The site on this antibiotic biosynthesis monooxygenase posed a problem of mixed chemistry. Its largely helical surface set aromatic and aliphatic side chains beside lysine and arginine, so a binder had to cover nonpolar patches while accommodating charged groups that are costly to strip of water. The binder here was a nanobody, and residues are numbered sequentially along each chain, without an antibody numbering scheme. All structures and binding effects below were predicted by computation, and none was measured.

Target sequence: MEYNAAFFGLQEVYFLVLKEEKGEQFALEMLKKVMERTLGKAYTFAGFRKGDPHSFARVVEGRDEAVGLHVEFPEVTERAIVYQFHTDPFPNLKGHVDSEKLDAAYMKFKVEFLLGKDWSYRTTKHLWNGDAYTEHVIEKK

Starting nanobody: QLQLVESGGGLVQAGGSMRLSCAASRNTINYYIGWHRQAPGKQRELVAKIFGTKTYYADSVKGRFTISRDNTKNTVYLQMNSLKVEDTAVYYCAALNYMRAELYWGQGTQVTVSS

Modelled complex:
Amino acid sequence: MEYNAAFFGLQEVYFLVLKEEKGEQFALEMLKKVMERTLGKAYTFAGFRKGDPHSFARVVEGRDEAVGLHVEFPEVTERAIVYQFHTDPFPNLKGHVDSEKLDAAYMKFKVEFLLGKDWSYRTTKHLWNGDAYTEHVIEKK
Amino acid sequence: QLQLVESGGGLVQAGGSMRLSCAASRNTINYYIGWHRQAPGKQRELVAKIFGTKTYYADSVKGRFTISRDNTKNTVYLQMNSLKVEDTAVYYCAALNYMRAELYWGQGTQVTVSS
Repeated sequence: MEYNAAFFGLQEVYFLVLKEEKGEQFALEMLKKVMERTLGKAYTFAGFRKGDPHSFARVVEGRDEAVGLHVEFPEVTERAIVYQFHTDPFPNLKGHVDSEKLDAAYMKFKVEFLLGKDWSYRTTKHLWNGDAYTEHVIEKK
Repeated sequence: QLQLVESGGGLVQAGGSMRLSCAASRNTINYYIGWHRQAPGKQRELVAKIFGTKTYYADSVKGRFTISRDNTKNTVYLQMNSLKVEDTAVYYCAALNYMRAELYWGQGTQVTVSS
């Protein structure tokens, strides 16, 4: 599916308006709440087993593709997931917010909701830094 | 709010066929429609879904089940062929609007496959 510019563009504009009116921290918190509601229902519909890295990859890929994001999972094991964004979800927020703070608005939810508190992630590459893709490495502690 | 009503369940012999219907209270053009099932003592699982013309099937039902849509009747169908005893479950219709964070469920319809 092609990148859904209307879906992401509205979120980008809303984030910038909230940032101007209420500050960056508030804007990030609102984006987090929106992501929790939308992703939570999408993942519940798809069905997953909490703590299962293979179900993480399946439901995350399915949702991302449904909104037109090209993502890849070059590694999925019992203890680690490599998750790559080859499409920038929020290209018009570059320069307006730190990439690590923005990504945390949805990555913390995805990891905790689908895998649990025994898992964490770190970002090793980012499209905003000129890398060919954004890469998150998700690991069981 | 969207209402979903399943119908078409019942008793069928193994090897038989059955068609389930999911009637929506309004058009579902912007919704993923899914058929889920829950067997006794098991977790609910997605068996098939449709959005527009794109379909998905769980491995356990591929080649035996077909999901289809009639937008003029706001109805989604699940054709179940070559039924097995392990297909026995309550089948639920679900509708997801991924952009509006909306998820609706029907009340379910029982499918029982006898040997």

## Variant 1: Y56→D

Binder Y56, in CDR2, had no lasting contact with the target. With aspartate in its place, predicted binding was stronger than for the start, and this variant became the running best. D56 made no stable contact either, and binder Y98 lost a backbone hydrogen bond to target R63. The contacts did not explain the gain, although added negative charge may have suited this basic site from a distance.

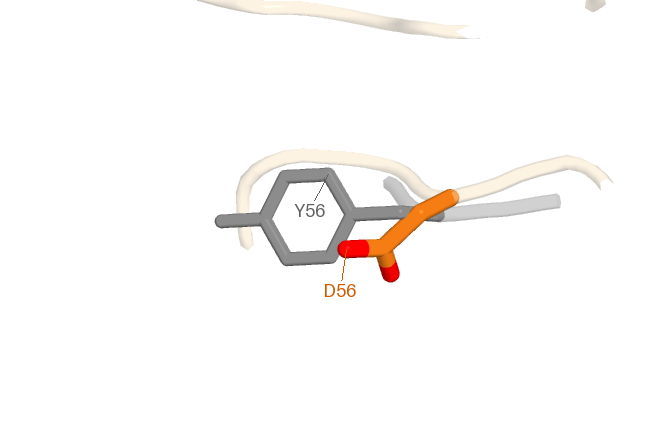
Y56→D, with the old side chain in gray and the new in orange; target residues, blue in the close-ups, are too distant to appear here. Throughout, dashed lines are the polar contacts of just the one model drawn; the text counts only contacts that most of the models share.

## Variant 2: M99→R

In the binder's CDR3, M99 rested against target F7. Changing it to arginine was predicted to weaken binding, so methionine stayed. R99 found no consistent partner, which suggested that useful nonpolar packing had been given up for nothing in return.

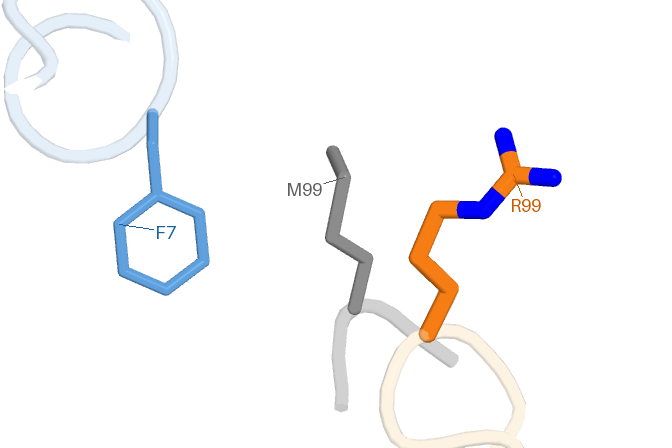
M99→R beside target F7.

## Variant 3: T28→I

This mutation put isoleucine at binder T28, a CDR1 residue with no regular partner on the target. Computed binding went up, and I28 joined D56 in the running best. The isoleucine also stayed out of steady contact, but the binder's framework residue Q43 gained a hydrogen bond to the backbone of target F48. The benefit may have been indirect, perhaps through loop shape.

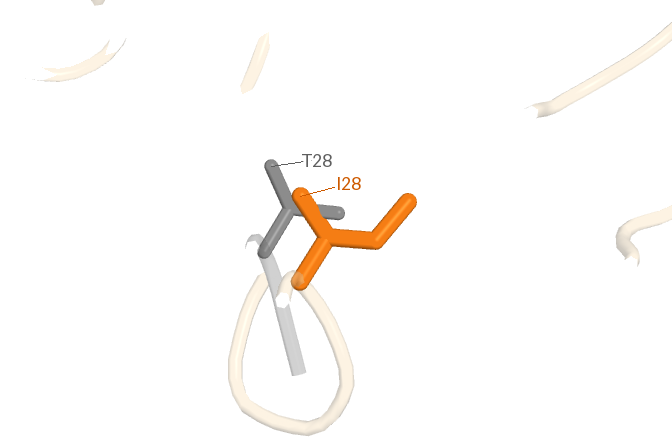
T28→I, with no target residue near enough to draw.

## Variant 4: Y32→M

Binder Y32, in CDR1, lay against target F45. The methionine variant scored below the running best and was set aside. M32 still touched F45, so the loss could not be traced to a missing partner. The detailed fit of the side chain may have mattered.

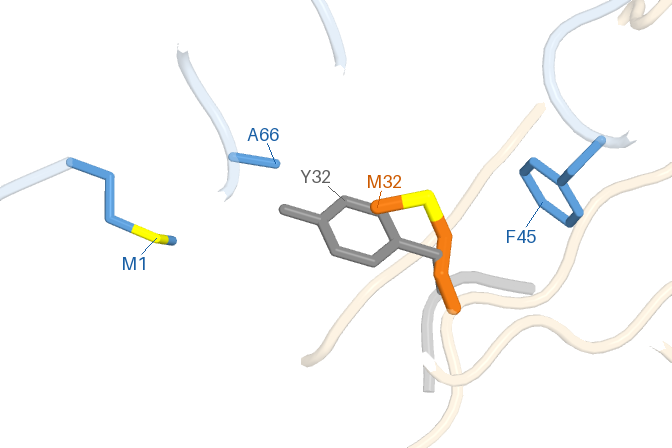
Y32→M with target M1, F45 and A66.

## Variant 5: Y32→I

Isoleucine next replaced the same binder tyrosine at its contact with target F45. Predicted binding was weaker, and Y32 remained. I32 kept the F45 contact, while binder Q43 gained packing against target R49 and binder Y98 traded target A42 for V67. These shifts hinted at a slightly different seating of the nanobody, without identifying a cause.

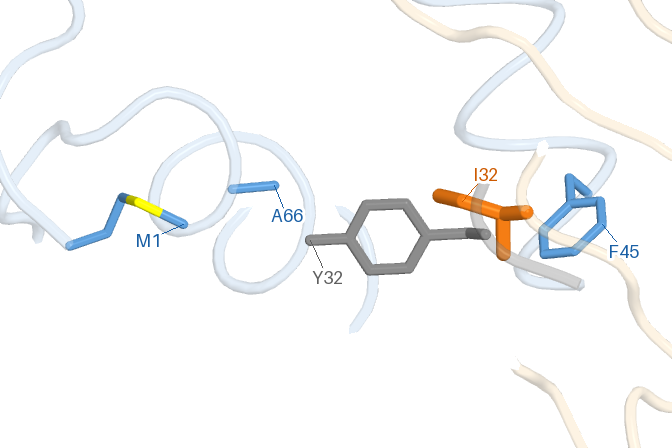
Y32→I near target M1, F45 and A66.

## Variant 6: A101→Y

Binder A101, in CDR3, sat against target R37 and T38, and its backbone hydrogen-bonded to target K41. Mutation to tyrosine was predicted to be strongly deleterious and was not kept. Y101 retained the T38 and K41 interactions, reached target F7 and hydrogen-bonded to target R63, but the R37 contact and the bond from binder Q43 to target F48 disappeared. The ring was probably too bulky for this position, whatever new contacts it made.

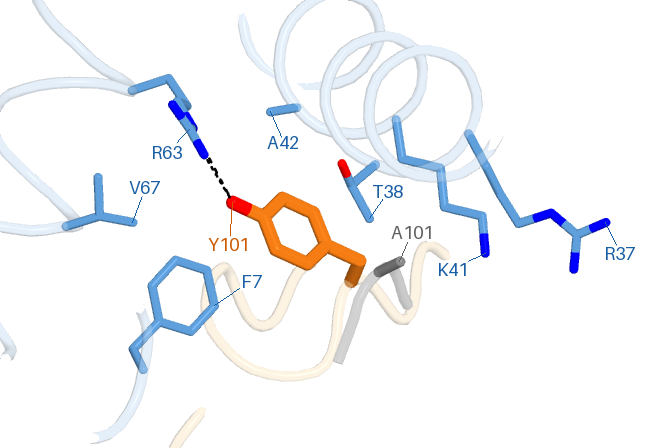
A101→Y among target residues including F7, R37, T38, K41 and R63.

## Variant 7: Y98→N

Binder Y98, also in CDR3, packed against target A42, R63 and A66. Asparagine here was predicted to be roughly neutral, leaving the running best unchanged. N98 touched only R63, but hydrogen-bonded to it through both backbone and side chain. Polar bonding plausibly compensated for the lost packing.

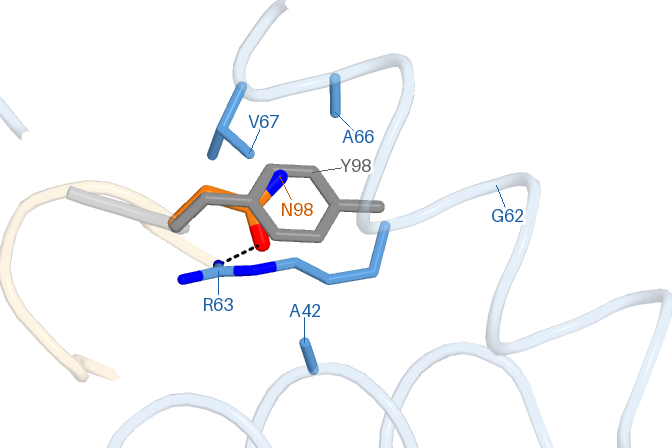
Y98→N with target A42, G62, R63, A66 and V67.

## Variant 8: L96→F

The binder's CDR3 residue L96 nestled against target K41, A42 and F45. With phenylalanine there, computed binding was about the same, and leucine was retained. F96 reached the same partners, although binder Q43 lost its bond to target F48 and binder A101 lost contact with target R37. The position appeared to tolerate a larger hydrophobic group without profiting from it.

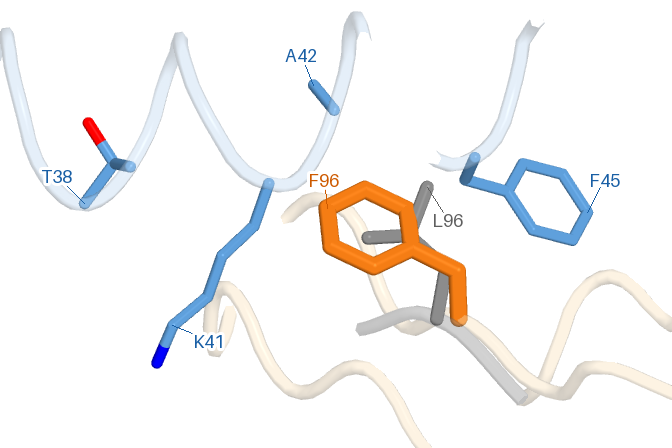
L96→F alongside target T38, K41, A42 and F45.

## Variant 9: L103→R

Binder L103, late in CDR3, covered target K41, T44 and F45. The arginine variant scored far below the running best and was dropped. The complex could not be modelled with confidence, so no new contacts could be assigned. One likely difficulty was placing a positive charge on a nonpolar patch next to a lysine.

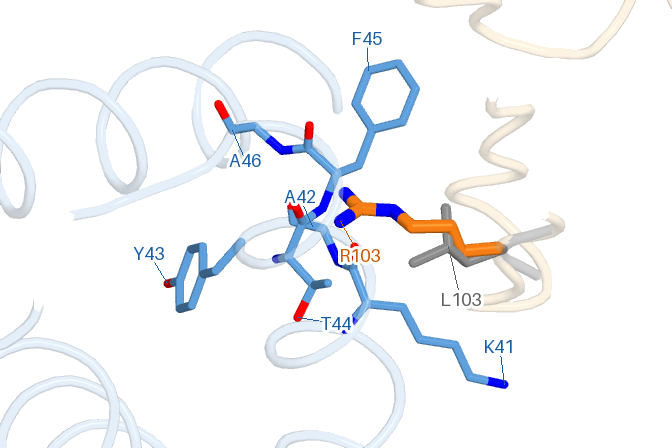
L103→R laid onto the earlier design's pose, with target K41 through A46.

## Variant 10: L96→T

Threonine took the place of binder L96, which contacted target K41, A42 and F45. Computed binding went down sharply, so L96 stayed. T96 reached only F45, and the bond between binder Q43 and target F48 was lost. Since phenylalanine had been tolerated despite losing that same bond, the more likely cause was that threonine was too short and polar to cover the patch.

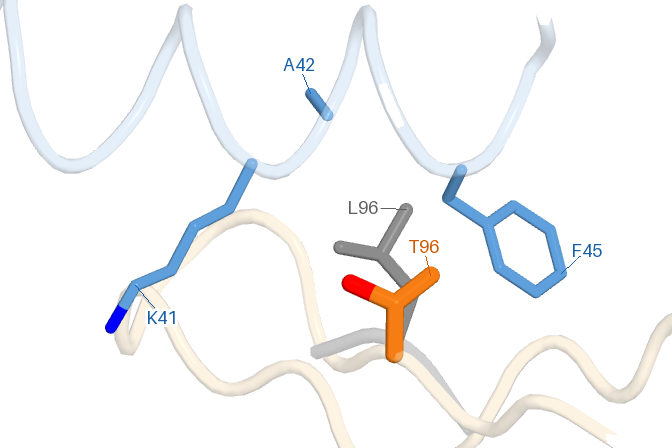
L96→T facing target K41, A42 and F45.

## Variant 11: E102→D

Binder E102, in CDR3, only grazed target K41. Shortening it to aspartate was predicted to be deleterious, and glutamate was kept. D102 had no persistent contact, and binder Q43 again lost its bond to target F48. The longer side chain may have held its negative charge closer to the lysine, though so faint a contact was thin evidence.

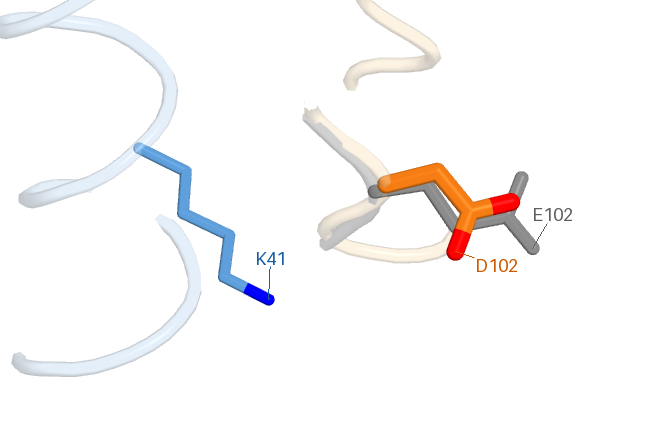
E102→D near target K41.

## Variant 12: Y98→F

This mutation removed the hydroxyl from binder Y98, which lay against target A42, R63 and A66. The variant scored below the running best and was not carried forward. F98 packed only against R63, and the bond from binder Q43 to target F48 was absent. Taken with the asparagine result, this suggested that a polar group was useful beside the arginine.

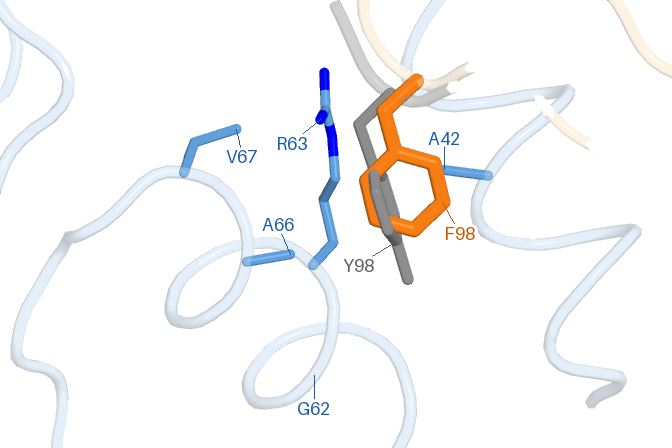
Y98→F with target A42, G62, R63, A66 and V67.

## Variant 13: N30→D

Binder N30, in CDR1, made no sustained contact with the target. Aspartate was predicted to be beneficial here, and D30 entered the running best. It had no steady partner either, so direct contacts offered no explanation. As with binder D56, long-range attraction to the basic site was a possibility.

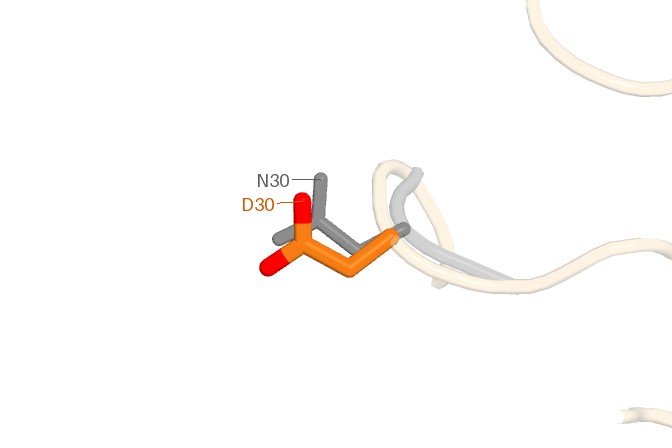
N30→D, with no target residue within drawing distance.

## Variant 14: Y98→E

Glutamate replaced binder Y98 where it met target A42, R63 and A66. The mutation was predicted to strengthen binding and was carried forward. E98 packed against target T38, A42 and R63 and formed a salt bridge with R63. That charge pairing probably outweighed the packing lost elsewhere, between binder M99 and target N4 and between binder A101 and target T38.

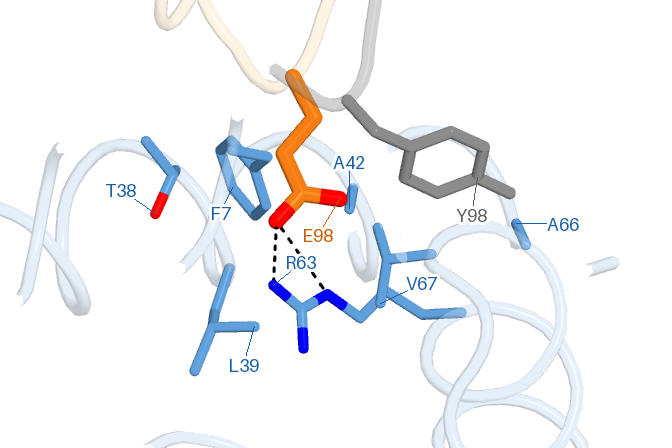
Y98→E among target residues including T38, A42, R63 and A66.

## Variant 15: E98→A

Binder E98, with its salt bridge to target R63 and its packing against T38, A42 and R63, was cut back to alanine. Predicted binding was much weaker, and E98 stayed in the running best. A98 touched only A42, while binder A101 regained target T38. The result supported a role for the salt bridge, although charge and packing had been removed together.

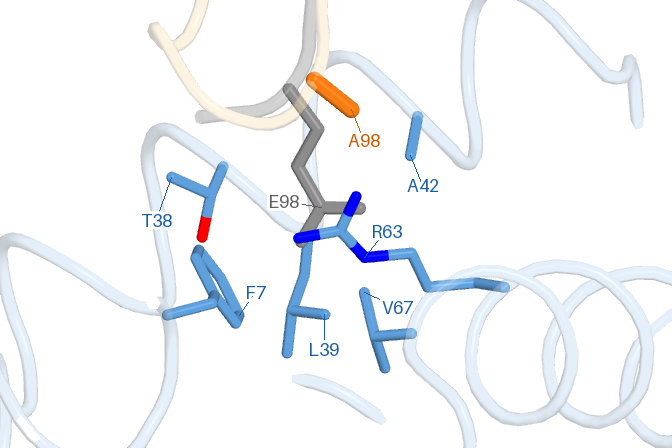
E98→A with target residues including T38, A42 and R63.

## Variant 16: Y32→V

Binder Y32, still against target F45, was changed to valine. The variant scored about level with the running best, which kept its tyrosine. V32 maintained the F45 contact, binder L46 also came to touch F45, and binder Q43 gained a hydrogen bond to the backbone of target F48. Those additions may have offset the loss of the ring. Methionine and isoleucine had been tested before D30 and E98 were present, so the comparison with them was indirect.

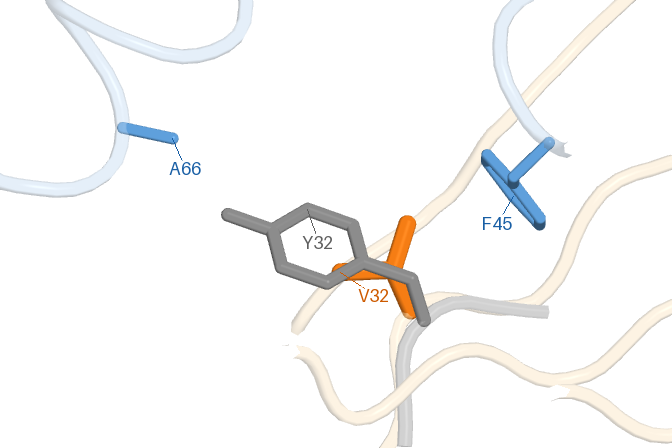
Y32→V beside target F45 and A66.

## The final design and what the target favored

The best design overall carried T28→I/N30→D/Y56→D/Y98→E. Its predicted binding was far stronger than that of the start, and its interface was modelled with confidence.

Final nanobody: QLQLVESGGGLVQAGGSMRLSCAASRNIIDYYIGWHRQAPGKQRELVAKIFGTKTDYADSVKGRFTISRDNTKNTVYLQMNSLKVEDTAVYYCAALNEMRAELYWGQGTQVTVSS

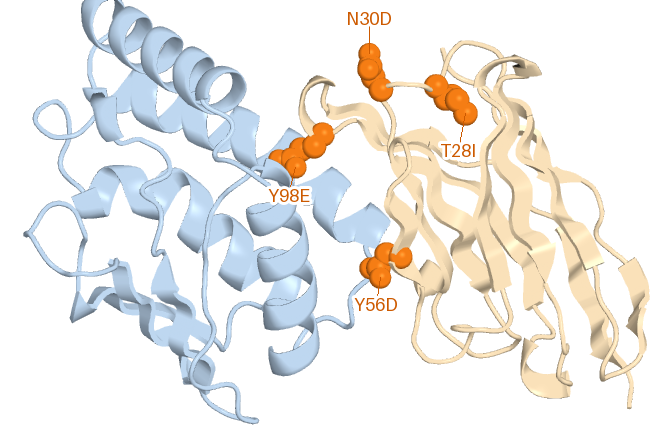
The final complex, with the target in pale blue, the binder in pale orange and the side chains of T28→I/N30→D/Y56→D/Y98→E as orange spheres.

The predictions favored a binder that surrounded target F45, here with Y32, H36, K49, A94, L96 and L103, with H36 also hydrogen-bonding to its backbone. Binder position 96 called for a sizeable hydrophobic side chain, either leucine or phenylalanine, and leucine suited 103. No tested replacement surpassed tyrosine at 32, though valine roughly matched it. Beside this core, the predictions preferred glutamate at 98 to pair with target R63, methionine at 99 against target F7, a small alanine at 101 and the longer acid, glutamate, at 102. Away from direct contact, binder I28, D30 and D56 helped for less certain reasons.

The predictions argued most strongly against arginine at binder position 103, a bulky ring at 101, a short polar residue at 96 and trimming E98 to alanine. They also disfavored arginine at 99, phenylalanine at 98 and methionine or isoleucine at 32. Overall, they favored close nonpolar packing on the target's phenylalanines, with negative charge placed toward its basic side chains.